Client: My target is a bacterial DUF4242 domain-containing protein, or possibly one domain of it: MPRYLIERTFPDGLNLPMNDIGATALGGIIMRNAEKGVTWVQSFVSPDKSKSFCIYDSPSPEAIRSTAQKNSLPVDKITEVRVLDPYFYR

My starting binder is a nanobody: QVQLVESGGGLVQAGDSLRVSCAGSGFTSSVLVMGWFRQAPGKEREFVASIIRSGGTDYADSVRGRFTISRDNAESMMYLQMNSLKPEDTAVYYCAAYARRPGGSPGDGYKTYWGQGTQVTVSS

Where does it sit?

Consultant: Mainly on the target's helical stretch from D20 to K36, and beside strand residue W40. All structures and binding effects here come from computation, not measurement. Numbering is sequential along each chain, with no antibody scheme.

Client: Binder S54, in CDR2, hydrogen-bonds to target D20. What does the swap S54I do to the strength of the complex?

Consultant: Nothing notable is predicted. Isoleucine rests against D20, perhaps making up for the lost bond. We keep the start as the working design, the one each swap builds on and is compared with.

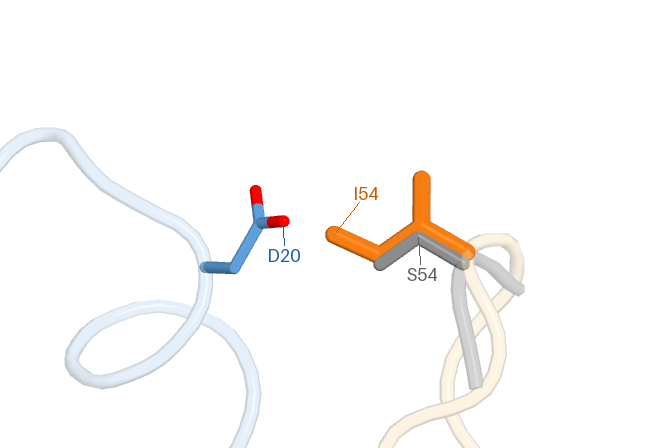
S54I beside target D20, with the old side chain gray, the new one orange and target residues blue. These views use one predicted model apiece and draw its polar contacts as dashes; some don't hold up in repeat predictions, and the text doesn't count them.

Client: Up, down or flat: how does S54K, replacing that same hydrogen-bonding serine, affect binding?

Consultant: Flat, by prediction. Lysine forms a salt bridge with target D20, but water may compete for that pairing. Serine stays.

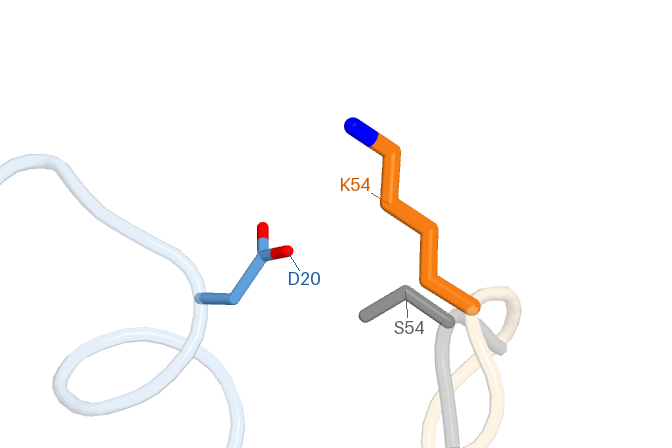
S54K beside target D20.

Client: Binder P106, in CDR3, lies against target D85, Y87 and F88. How does P106W affect recognition?

Consultant: Modelled recognition is essentially the same. Tryptophan only grazes target V83, L84 and D85, so the proline's packing seems dispensable. The swap is dropped.

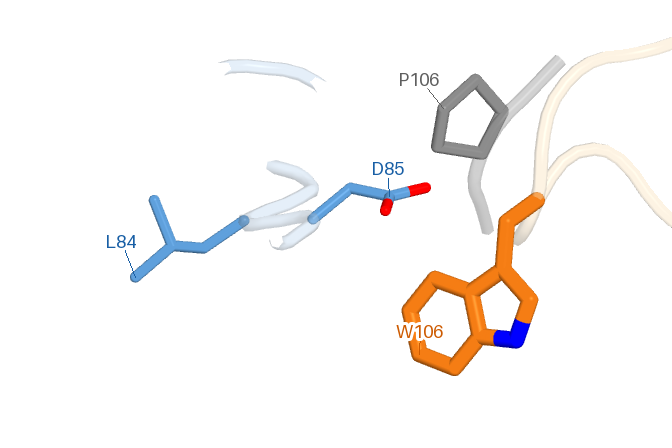
P106W near target L84 and D85, with the old binder laid onto the new pose.

Client: And what does P106L, replacing the same packed proline, do to the complex?

Consultant: Little is expected to change. Leucine merely brushes target Q42, again suggesting a loose fit here. The working design stands.

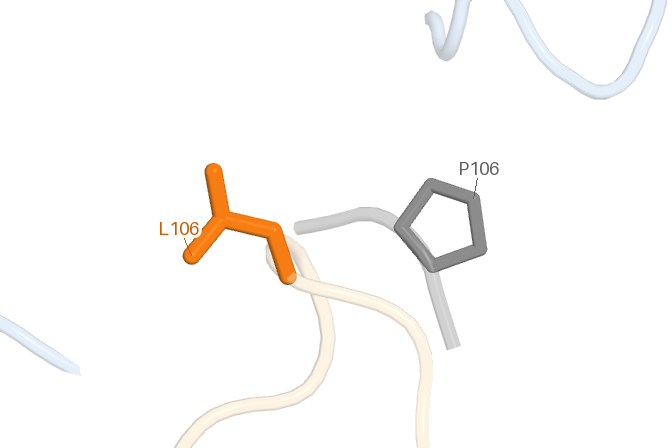
P106L, with the old binder laid onto the new pose and no target residue close enough to draw.

Client: Now T57S with P106S. Binder T57, in CDR2, skims target T24, and P106 has its D85, Y87 and F88 contacts. Up, down or flat?

Consultant: Up, in the prediction, and both swaps carry forward. Binder S57 still skims T24, while S106 hydrogen-bonds to target D85. That bond might help, but neither swap can be credited alone.

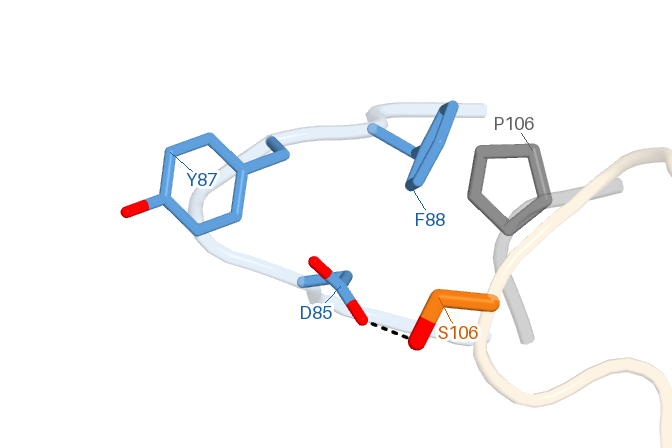
P106S with target D85, Y87 and F88.

Client: Binder D58, in CDR2, forms a salt bridge with target R32. Can you help me understand D58E's effect on recognition?

Consultant: Predicted recognition improves, so E58 joins the working design. The bridge persists, and the longer side chain may reach R32 more comfortably. Binder R101 also loses both an unfavorable approach to target R3 and a salt bridge with target D57.

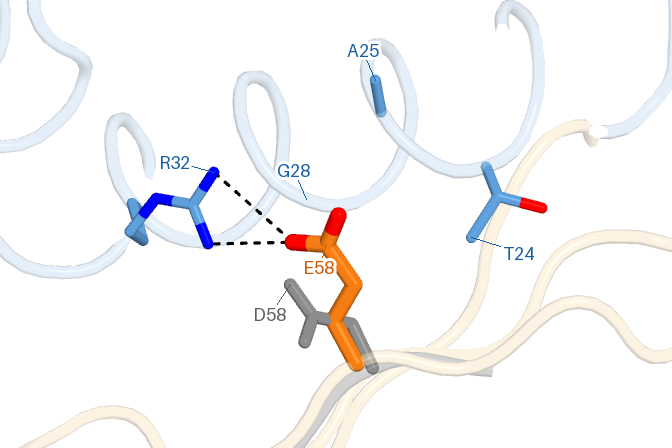
D58E with target T24, A25, G28 and R32.

Client: Binder Y98, in CDR3, presses on target I30 and W40 and hydrogen-bonds to W40's backbone. What does Y98P do to the complex?

Consultant: It weakens it greatly in the model, so tyrosine stays. Proline meets target I30 and M31 but leaves W40. It probably lacks the aromatic ring's coverage and may distort the loop.

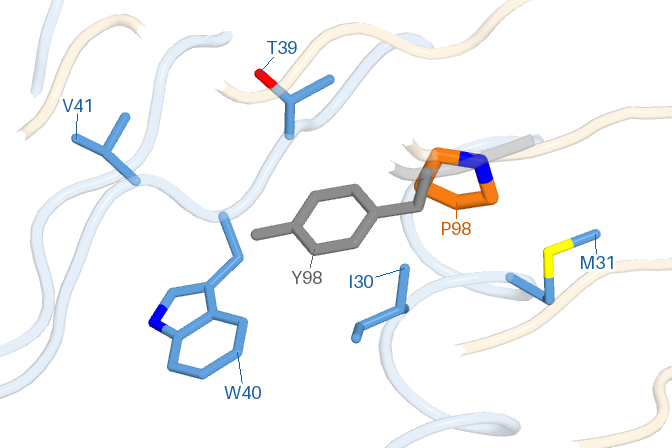
Y98P with target I30, M31, T39, W40 and V41.

Client: Binder A96, in CDR3, has only a light contact with target M31. Is A96K up, down or flat?

Consultant: Far down, as computed. Lysine contacts target M31 and A34 and hydrogen-bonds to A34's backbone. But binder V33 loses I30, F37 loses A34, and E44 loses its salt bridge with K36. A long charged chain likely crowds this hydrophobic patch, so we keep alanine.

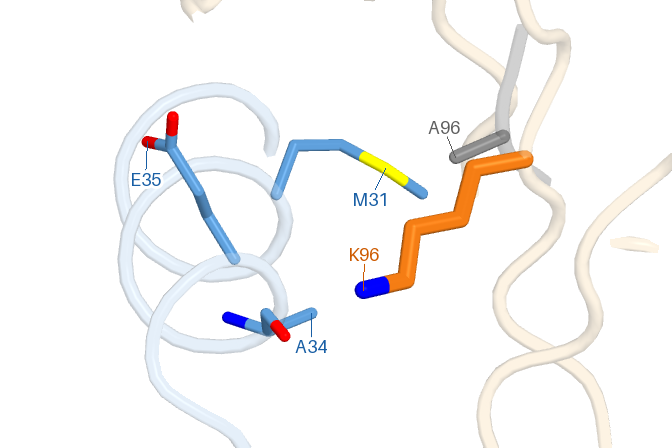
A96K with target M31, A34 and E35.

Client: Binder E58 pairs with target R32. How does E58L affect recognition?

Consultant: Modelled recognition suffers. Leucine settles against target T24, which apparently cannot replace the charge pairing. Glutamate stays.

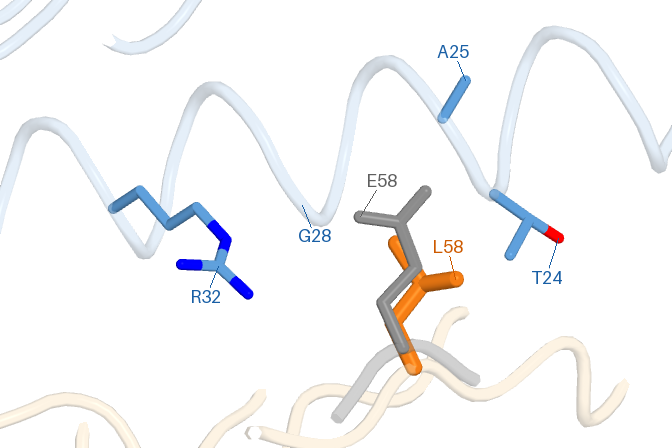
E58L with target T24, A25, G28 and R32.

Client: Binder S50, in CDR2, sits against target M31. What does S50E do to the strength of the complex?

Consultant: It is predicted to weaken it, so we drop it. Glutamate keeps M31 and hydrogen-bonds to target G28's backbone, but binder F47 and E58 both lose target R32. The larger side chain may unsettle its neighbors.

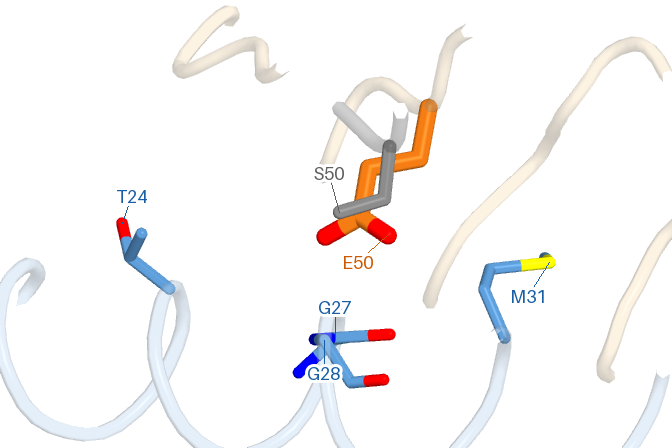
S50E with target T24, G27, G28 and M31.

Client: Binder S57 just brushes target T24. Up, down or flat for S57V?

Consultant: Down, by prediction, and serine stays. Valine touches T24 just as lightly, while binder F47 loses target R32 and S106 loses its bond to D85. Branching may shift the loop, though the local contact doesn't explain the result.

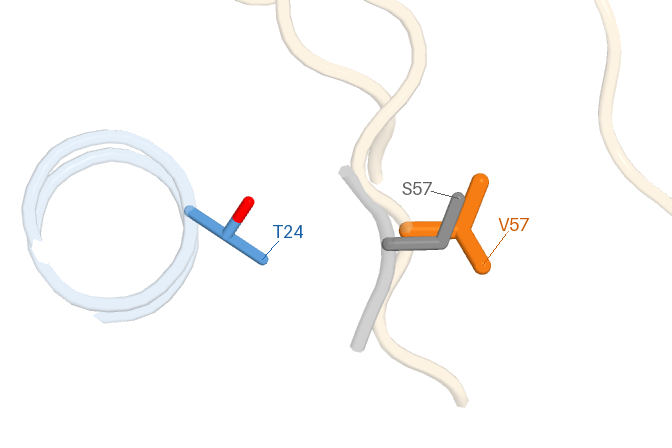
S57V beside target T24.

Client: Back to binder Y98, with its I30 and W40 packing and its bond to the target backbone. How does Y98F affect recognition?

Consultant: Recognition is predicted to improve, and F98 enters the working design. Phenylalanine keeps target I30 but gives up W40, hydrogen bond included. Taken with the proline result, this suggests the ring matters more than the hydroxyl, though the contacts don't explain the gain.

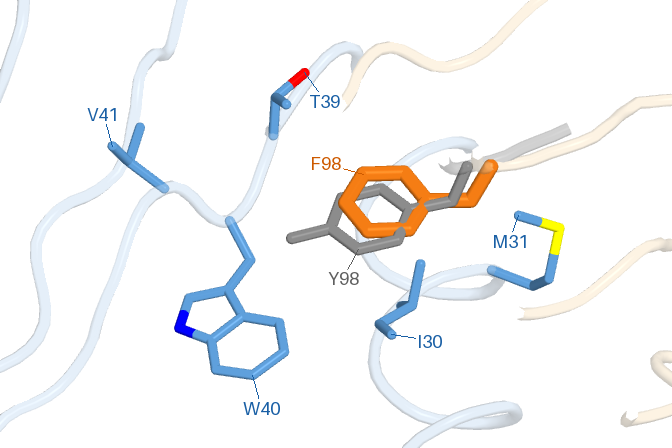
Y98F with target I30, M31, T39, W40 and V41.

Client: What does S50T do to the complex, given that binder S50 rests on target M31?

Consultant: It weakens it, as modelled. Threonine keeps the same contact, so no lost interaction accounts for this. As with glutamate, space may be short. We keep serine.

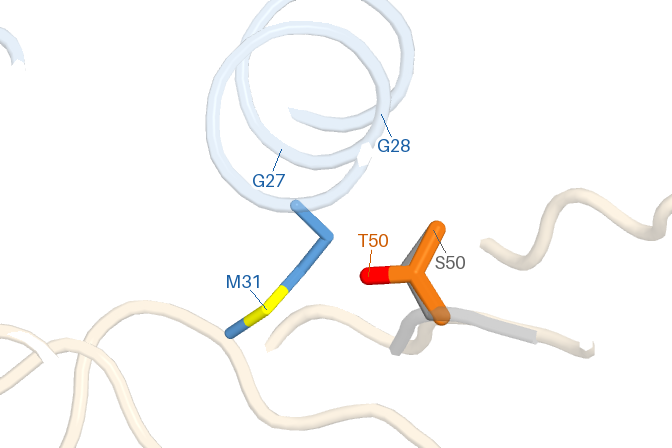
S50T with target G27, G28 and M31.

Client: Binder G56, in CDR2, grazes target T24. Is G56I up, down or flat?

Consultant: Sharply down in the prediction, so glycine stays. Isoleucine contacts target D20 and T24, and binder F98 gains W40, but F47 loses R32. The loop may need glycine's small size or backbone freedom.

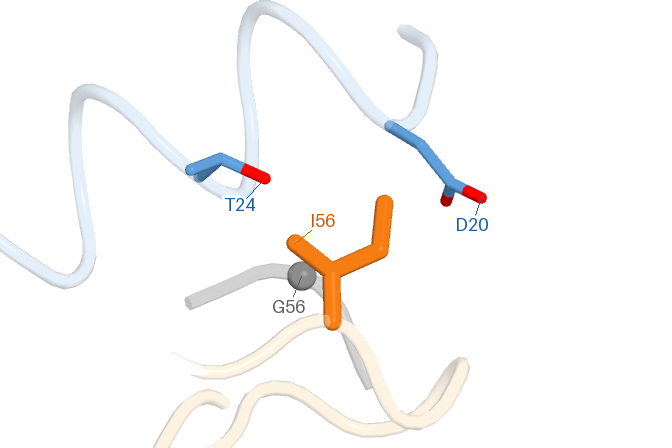
G56I with target D20 and T24.

Client: In the current working design, binder S106 has no lasting target contact. What is S106T's effect on recognition?

Consultant: Computed recognition looks essentially the same. Threonine finds no stable partner either, which probably explains it. Serine remains.

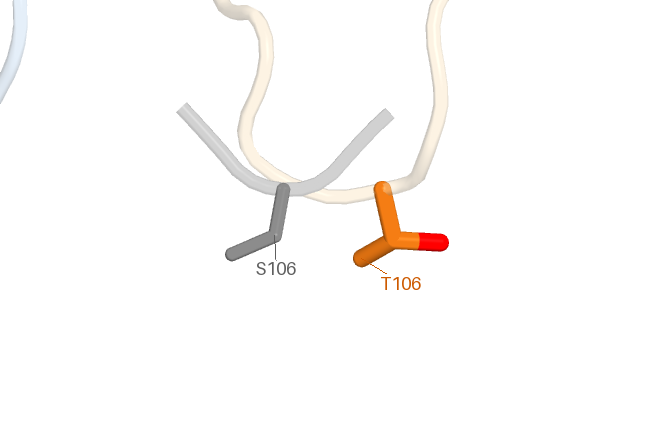
S106T, with the old binder laid onto the new pose and no target residue near enough to draw.

Client: What does E58F do to the complex, replacing the binder's salt bridge to target R32?

Consultant: It is expected to weaken it. The ring lies against target G28 and R32, but touching the arginine seems a poor substitute for matching its charge. The swap is dropped.

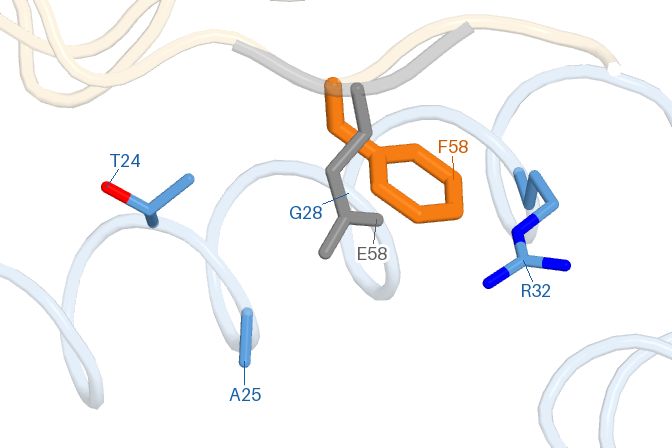
E58F with target T24, A25, G28 and R32.

Client: And E58H, in place of that same bridging glutamate: up, down or flat?

Consultant: Far down, by prediction, so E58 stays. Histidine contacts target T24 and G28 and hydrogen-bonds to T24's backbone. The missing negative charge is the likely cost, though the contacts don't show why it fares worse than leucine or phenylalanine.

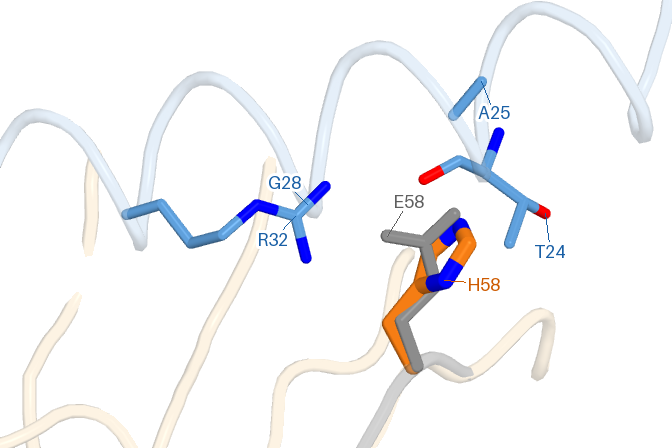
E58H with target T24, A25, G28 and R32.

Client: Which design is best overall?

Consultant: The one carrying T57S, D58E, Y98F and P106S. It has a confidently modelled interface and is predicted to bind far better than the start: QVQLVESGGGLVQAGDSLRVSCAGSGFTSSVLVMGWFRQAPGKEREFVASIIRSGGSEYADSVRGRFTISRDNAESMMYLQMNSLKPEDTAVYYCAAFARRPGGSSGDGYKTYWGQGTQVTVSS

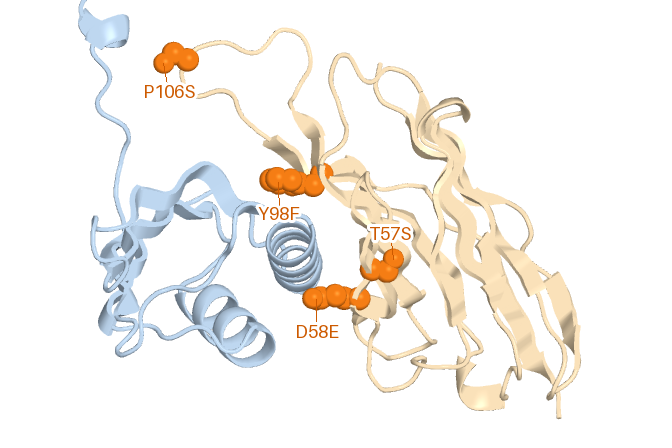
The final complex, with the target pale blue, the binder pale orange and side chains that differ from the start as orange spheres.

Client: So what does this target want from a binder?

Consultant: The predictions favor hydrophobic cover for its helix. Binder V33, F37 and F47 surround target M31, I52 lies on A23 and T24, and T112 and W114 meet A34. Binder E44 pairs with target K36. None of those binder positions was varied.

Among the swaps, they favor an acid at binder 58 facing target R32, preferably glutamate, and an aromatic ring at 98 against I30, preferably phenylalanine. They also favor small side chains at binder 50, 56, 57 and 96, while 54 and 106 tolerate variety.

They argue against proline at 98, losing the charge at 58, and adding bulk or charge beside target M31, even when that brings a new hydrogen bond.